User: A leucine on a target loop lies against both CDR2 and CDR3 of this nanobody. The target is an ArnR1-like winged helix-turn-helix domain-containing protein from Thermoprotei.

Target: MNPREKLLAMLKAMVDRLVSPSDVIASTGLPRYEVLAAFHVFEALGIVKRVYSRGNYRLYQLTEEGVKLLKALEKKGDIKIDVEEVSIEAQEGEATISVEA

Starting nanobody: QVQLVESGGGLVQAGGSLRLSCAVSGRSLIDAAIGWFRQAPGKEREFVATIFWEPGIELYADSVKGRFTISRDTAKNMVFLQMNSLKIEDTALYYCAVILDWRGKRWNSPAEYDYWGQGTQVTVSS

The two are predicted to dock like this:
């Protein structure tokens, strides 16, 4: 399974579901360390959001951005990531990140 | 072996409120998700809201977010749907349903739900 196929499999496992990383490991058959590392990246990029946490037990939900990424990956063709800085005076300035392959 | 009994439906004016109840019996709900669905005449059954018994996470359809609140009473095995700011478009037969084990299931898909109530009618008039 190539990297794009692995990414697709993980995202599909989360559609309209409430998941832990263990649930994704079980449903995809991917190596545990790959799935755990991917969840760190997913959370940092806003692809998933954590909706519950108690000790080491954590539940996640695919975000709107995660659904957009899934749909983009299902299409044949390249994905482009554009990293943009939104110039806003307030400390809560916005940054826009688009995925580019 | 699982029974769901809805109540609390009725006729209400637009802008009004209703509270639906769903009594669930026959099984432990520890692994369950309980959802509300609705069906207007001539339309398909539509997801409204779901609550996961543990850990109590609530999920809503976009069309009801901010107006409806799902909740549970774990001691009585009951689920409630508080419906505020009702619109004519909310007129439907409201069903409660249960997924006995929500792991791996699509929480907004009627096909994933194991048992269904008979429904309670909500009619919103102008």
């Amino acid at each position: 399974m190539n990297p794009r196929e692995k990414l697709l499999a993980m995202l599909k496992a989360m559609v309209d579901r409430l998941v832990s990383p263990s649930d994704v490991i079980a449903s995809t058959g991917l190596p545990r360390y790959e799935v755990l590392a991917a969840f760190h990246v997913f959370e940092a990029l806003g692809i998933v959001k954590r909706v519950y946490s108690r000790g080491n037990y954590r539940l996640y939900q695919l975000t709107e951005e995660g659904v957009k990424l899934l749909k983009a990956l299902e299409k044949k063709g390249d994905i482009k990531i554009d990293v943009e800085e939104v110039s806003i005076e307030a400390q809560e300035g916005e940054a826009t990140i688009s995925v580019e392959a | 072996q699982v029974q769901l009994v809805e109540s609390g439906g009725g006729l209400v004016q637009a802008g009004g409120s209703l509270r639906l109840s769903c009594a669930v019996s026959g099984r432990s709900l520890i692994d369950a998700a309980i959802g509300w669905f609705r069906q207007a005449p001539g339309k398909e059954r539509e997801f409204v809201a779901t609550i996961f018994w543990e850990p109590g996470i609530e999920l809503y359809a976009d069309s009801v977010k901010g107006r409806f609140t799902i909740s549970r009473d774990t001691a009585k095995n009951m689920v409630f749907l508080q419906m505020n700011s009702l619109k004519i478009e909310d007129t439907a037969l409201y069903y409660c349903a249960v997924i006995l084990d929500w792991r791996g299931k699509r929480w907004n898909s009627p096909a994933e739900y194991d048992y269904w109530g008979q429904g309670t009618q909500v009619t919103v008039s102008s």

How do they meet?

Model: That leucine, target Leu18, touches binder Phe52, Ile57 and Trp102. Nearby target strands offer Val51, Tyr52 and Leu59, while CDR3 also reaches the target's charged Asp16, Arg17 and Asp23. Numbering is sequential along each chain, with no antibody scheme. Every structure and binding outcome here is computed, not measured.

User: Does K105L cost us anything in binding?

Model: Yes, predicted binding drops, so Lys105 stays. In this CDR3 position, lysine and leucine both only graze target Asp16 and Arg17, and the contacts don't explain the loss.

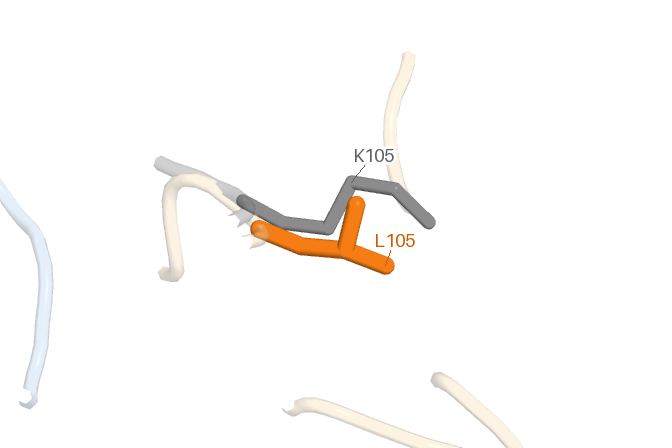
K105L, with the old side chain gray and the new one orange; target residues, blue in other close-ups, are too distant to appear. Each close-up shows one of several predicted models, with close polar atoms joined by dashes; the discussion ignores those that don't recur across predictions.

User: Would P55V hurt the binder's grip?

Model: No, it is predicted to improve it, making this the best design so far. Like proline, valine in this CDR2 position rests against target Tyr52 and Leu59. With the partners unchanged, the gain may come from a better fit of the branched side chain or a less constrained backbone.

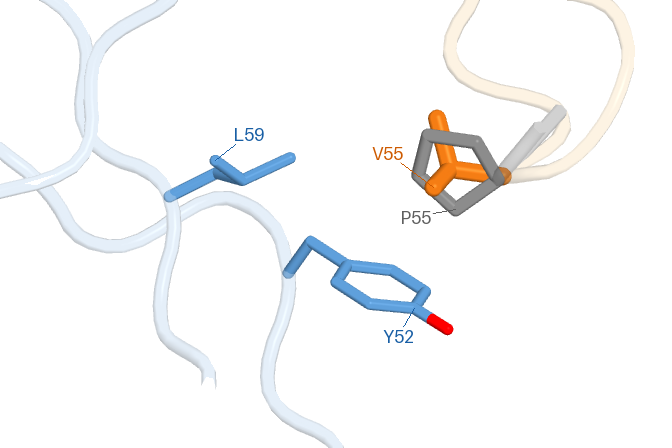
P55V beside target Tyr52 and Leu59.

User: If I introduce W107E, what happens to binding?

Model: Predicted binding falls sharply, and Trp107 stays. This CDR3 tryptophan lies against target Asp16 and Arg17 and shares a backbone-to-backbone hydrogen bond with Asp16. The mutant cannot be placed reliably, so its contacts are unknown. Losing a broad ring and bringing negative charge near an aspartate are both plausible causes.

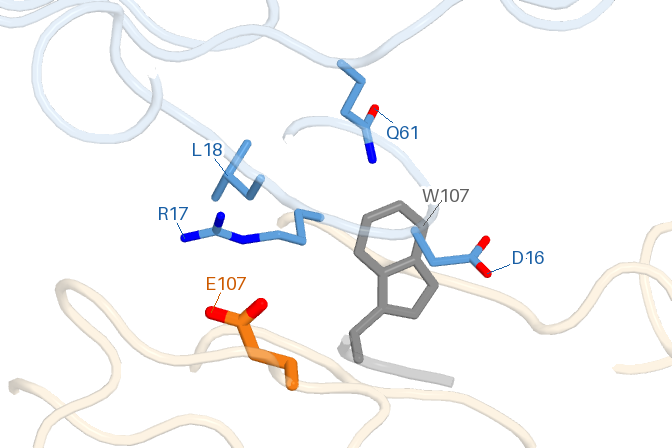
W107E with target Asp16, Arg17, Leu18 and Gln61.

User: Is there a binding cost to W102F?

Model: Yes, modelled binding weakens, so Trp102 remains. Phenylalanine still touches target Leu18 and Leu59, but neighbouring binder Arg103 loses its salt bridge to target Asp23 and its hydrogen bond to target Tyr57. The smaller ring may seat this part of CDR3 less well.

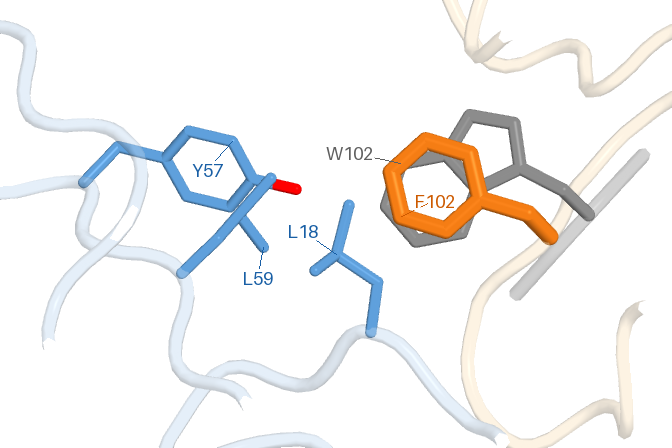
W102F among target Leu18, Tyr57 and Leu59.

User: Would W102Y loosen the grip?

Model: Yes, it is expected to weaken binding, and it is dropped. Tyrosine keeps contact with target Leu18 but not Leu59, and binder Arg103 loses the same polar links. Both smaller aromatics fall short, suggesting that this hydrophobic patch suits tryptophan's larger surface.

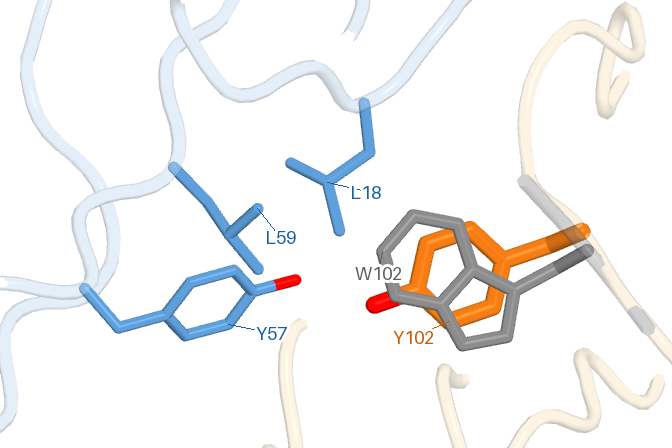
W102Y among target Leu18, Tyr57 and Leu59.

User: What happens to binding with R103H?

Model: It stays put in the prediction, and Arg103 is retained. Histidine preserves the hydrogen bond to target Tyr57 and rests against target Asp23 without a salt bridge. That charge pair therefore seems dispensable.

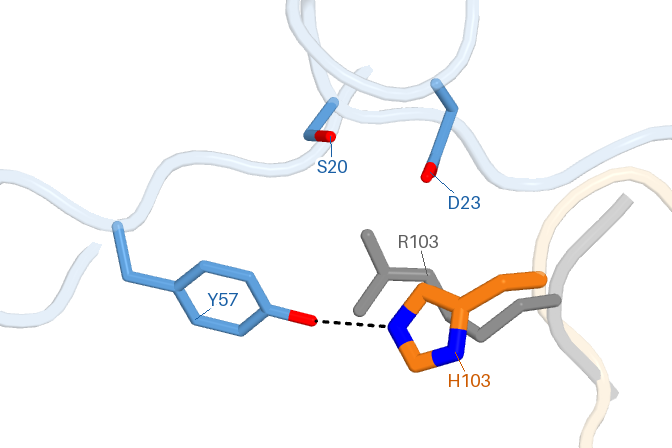
R103H near target Ser20, Asp23 and Tyr57.

User: Does F52Y cost us any binding?

Model: No, it gains predicted binding and joins P55V in the best design so far. Either ring in this CDR2 position lies against target Leu18. The added hydroxyl shows no hydrogen bond to the target, and binder Arg103 loses its links to target Asp23 and Tyr57 in this model, so the contacts leave the gain unexplained.

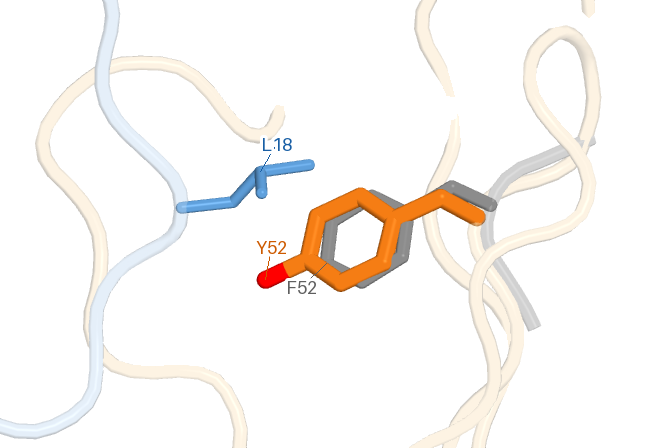
F52Y beside target Leu18.

User: Would the W107Y mutant hurt the grip?

Model: No, predicted binding holds steady, and without a gain Trp107 stays. Tyrosine keeps the backbone hydrogen bond to target Asp16 and lies along Asp16 and Arg17. A smaller aromatic appears sufficient here.

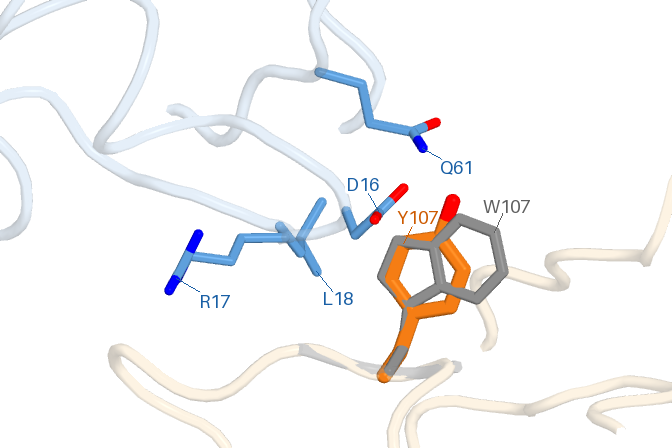
W107Y with target Asp16, Arg17, Leu18 and Gln61.

User: Suppose I introduce I57V/L59V/W107Y/E112D together. What happens?

Model: Computed binding increases, and all four enter the best design so far. In CDR2, Val57 keeps isoleucine's contacts with target Leu18 and Val51, while Val59, like the leucine before it, only brushes target Gln61. In CDR3, Tyr107 preserves tryptophan's contacts, and neither acid at 112 has a steady target partner. W107Y alone is neutral, but the contacts don't explain the gain, and no single mutation can take credit.

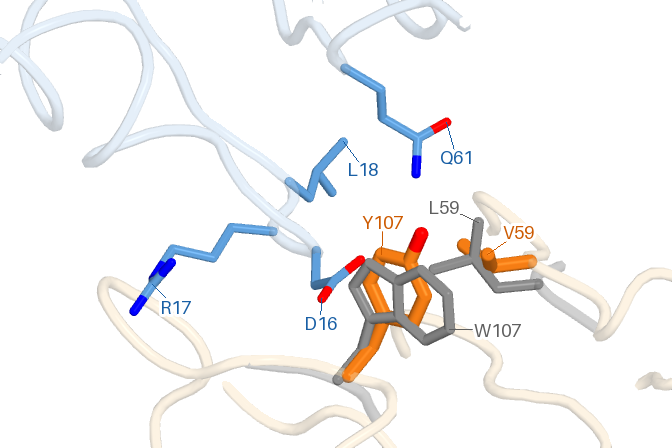
W107Y and L59V with target Asp16, Arg17, Leu18 and Gln61.

User: Do we give up any binding with Y52P?

Model: Yes, predicted binding declines, so binder Tyr52 stays. Proline still touches target Leu18. Binder Val59 and Tyr107 now reach that leucine too, and Tyr107 gains a hydrogen bond to target Gln61. These additions apparently cannot offset the missing aromatic ring or proline's backbone restriction.

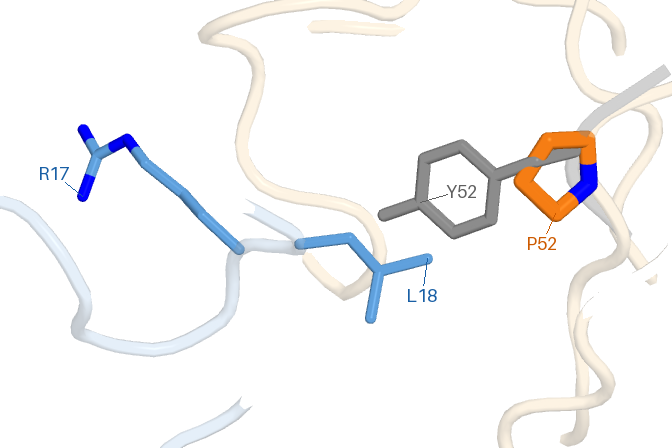
Y52P beside target Arg17 and Leu18.

User: Would R103P weaken the binder's hold?

Model: No, binding is expected to hold, though the mutation is not adopted. In the best design so far, Arg103 again shows its salt bridge to target Asp23 and hydrogen bond to target Tyr57. Proline gives up both and scarcely reaches Asp23, suggesting that they add little overall.

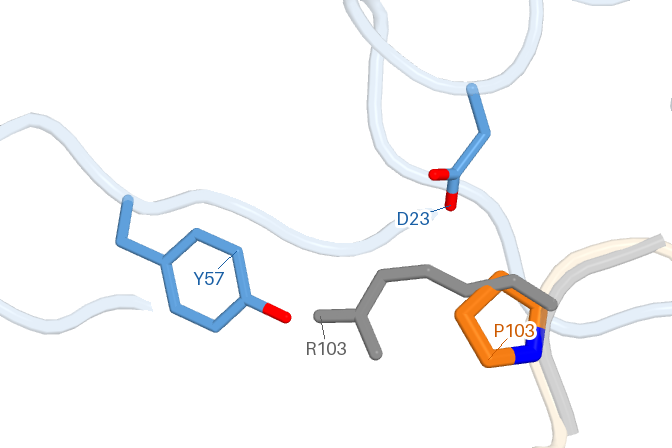
R103P near target Asp23 and Tyr57.

User: And if I introduce R103T?

Model: Modelled binding stays level, and Arg103 remains. Threonine also lacks both polar links and only skims target Asp23. Such links compete with hydration, which may be why this position tolerates such different side chains.

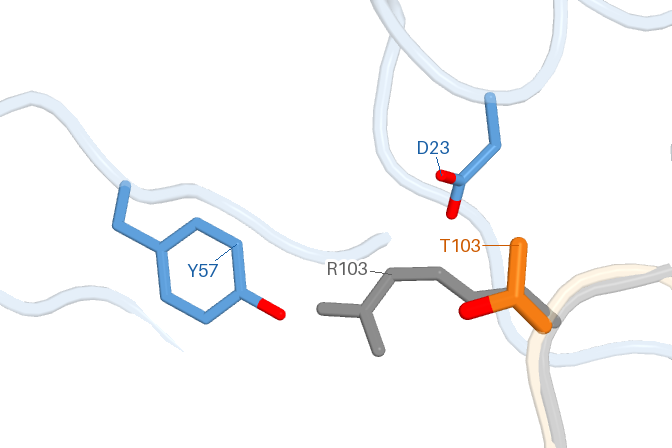
R103T near target Asp23 and Tyr57.

User: Does V55A/G104R/K105H/R106H cost us anything?

Model: Yes, the predicted loss is large, and none of these is kept. Binder Ala55 retains target Tyr52 but loses target Leu59. Replacing Gly104 removes its backbone hydrogen bond to target Arg17, and the new arginine only grazes Arg17 and Ala26. Binder His105 stays at the fringe, while His106 keeps contact with target Asp16 and Arg17 without arginine's like-charge pairing. The lost hydrophobic contact and hydrogen bond are both suspects, but their effects cannot be separated.

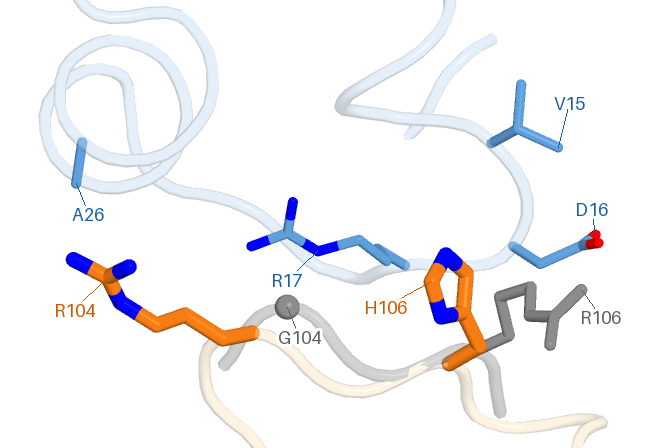
R106H and G104R with target Val15, Asp16, Arg17 and Ala26.

User: Would the reversal Y107W hurt the grip?

Model: No, predicted binding is about the same, and Tyr107 stays. Tryptophan keeps the interactions with target Asp16 and Arg17 and also reaches Gln61, to no evident benefit. The two rings again look interchangeable.

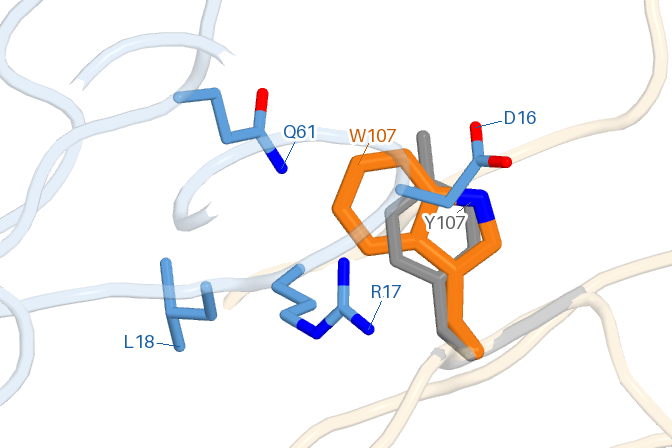
Y107W with target Asp16, Arg17, Leu18 and Gln61.

User: What does introducing Y52F/V55L/V57I/Y107W do to binding?

Model: Computed binding decreases, so the set is dropped. Binder Phe52 and Ile57 keep their predecessors' contacts, Trp107 adds target Gln61, and Arg106 gains a salt bridge to target Asp16. Binder Leu55, however, touches target Tyr52 without Leu59. That loss and the undoing of F52Y may both contribute, though this mutant isolates neither.

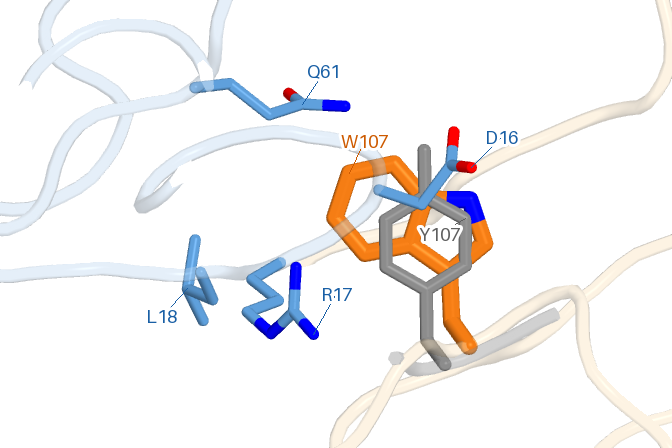
Y107W, one of the combined mutations, with target Asp16, Arg17, Leu18 and Gln61.

User: Is any binding lost with Y52N?

Model: Yes, a great deal in the prediction, so binder Tyr52 remains. The small, polar asparagine hardly reaches target Leu18, and a new hydrogen bond from binder Tyr107 to target Gln61 does not rescue it. Proline keeps the Leu18 contact and suffers less, which suggests that covering this leucine matters.

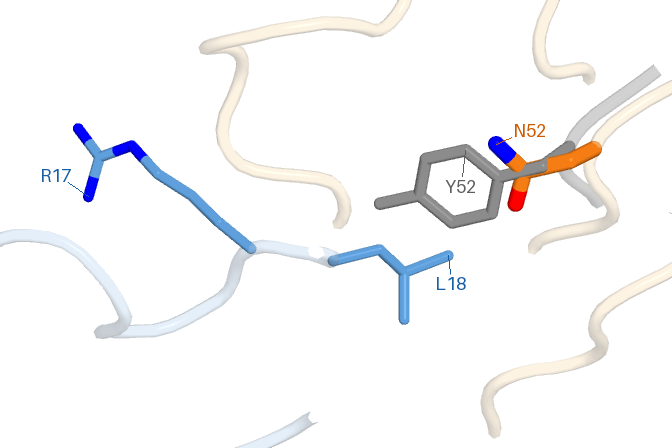
Y52N beside target Arg17 and Leu18.

User: Would V59T hurt the binder's hold?

Model: No, modelled binding holds steady, and Val59 is retained. Valine and the similarly shaped threonine both just brush target Gln61, so the added polarity probably has little to disturb.

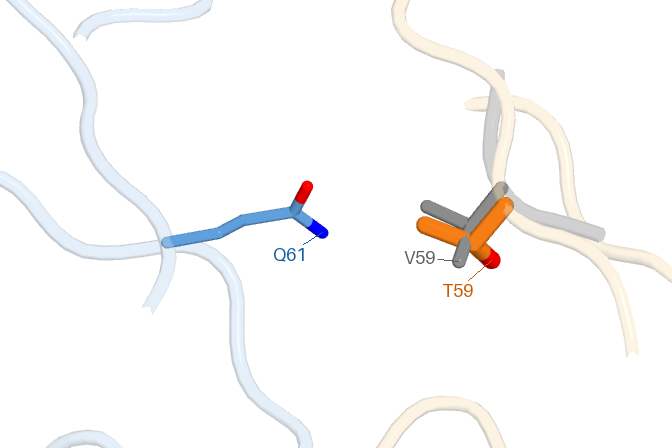
V59T near target Gln61.

User: Suppose I make R106K. What happens to binding?

Model: It is predicted to stay put, so Arg106 remains. Lysine likewise lies against target Asp16 and Arg17 and still places positive charge near Arg17. The swap preserves both contacts and charge, which fits the result.

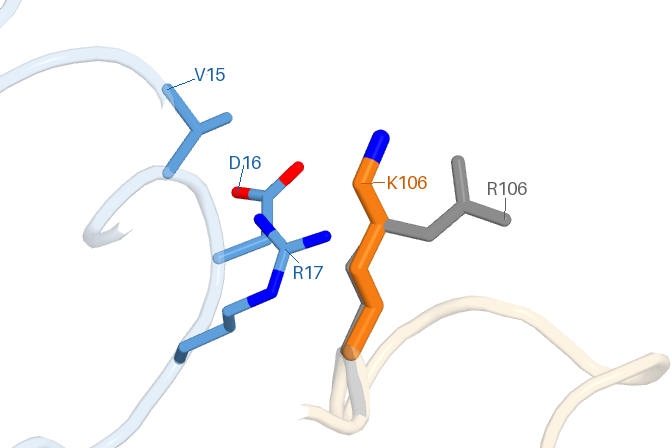
R106K with target Val15, Asp16 and Arg17.

User: Does Y107M cost us binding?

Model: Yes, predicted binding weakens, and Tyr107 stays. Methionine keeps the backbone hydrogen bond and contact with target Asp16 but loses Arg17, while binder Arg106 gains a salt bridge to Asp16. A flat ring probably covers this target loop better than a flexible chain.

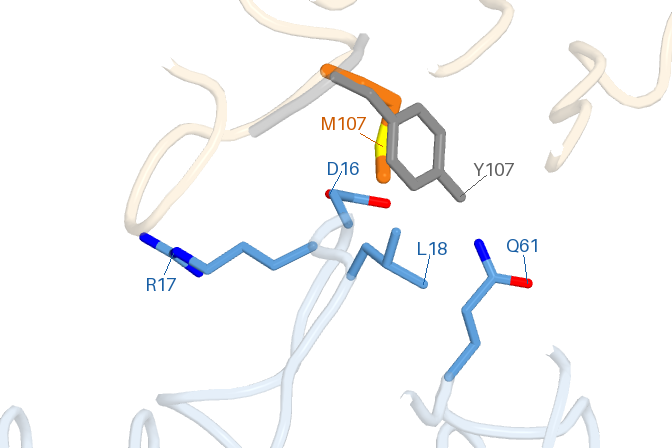
Y107M with target Asp16, Arg17, Leu18 and Gln61.

User: Which design is best overall?

Model: The one carrying F52Y/P55V/I57V/L59V/W107Y/E112D. Its predicted binding is far better than the starting design's, and its interface is modelled with confidence.

Final nanobody: QVQLVESGGGLVQAGGSLRLSCAVSGRSLIDAAIGWFRQAPGKEREFVATIYWEVGVEVYADSVKGRFTISRDTAKNMVFLQMNSLKIEDTALYYCAVILDWRGKRYNSPADYDYWGQGTQVTVSS

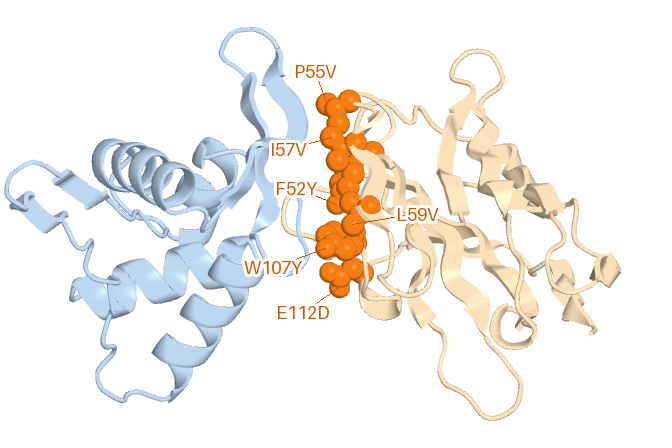
The whole final complex, with the target pale blue, the binder pale orange and side chains that differ from the start as orange spheres.

User: What does this target want from a binder?

Model: The predictions favor hydrophobic cover over target Leu18 and the nearby strands. On the binder, that means tyrosine at 52, tryptophan at 102, valine at 55 spanning target Tyr52 and Leu59, and an aliphatic residue such as valine at 57. Along target Asp16 and Arg17, they favor tyrosine or tryptophan at binder 107. Its backbone hydrogen bonds to that loop, as do binder Gly104 and Asn108, though neither of those is tested alone.

Binder 103 is permissive despite its salt bridge, and 59 and 106 accept similar side chains. Extra polar contacts do not by themselves signal better predicted binding. The changes to avoid in the binder are proline or asparagine at 52, smaller rings at 102, leucine at 105, glutamate or methionine at 107, and the combination V55A/G104R/K105H/R106H.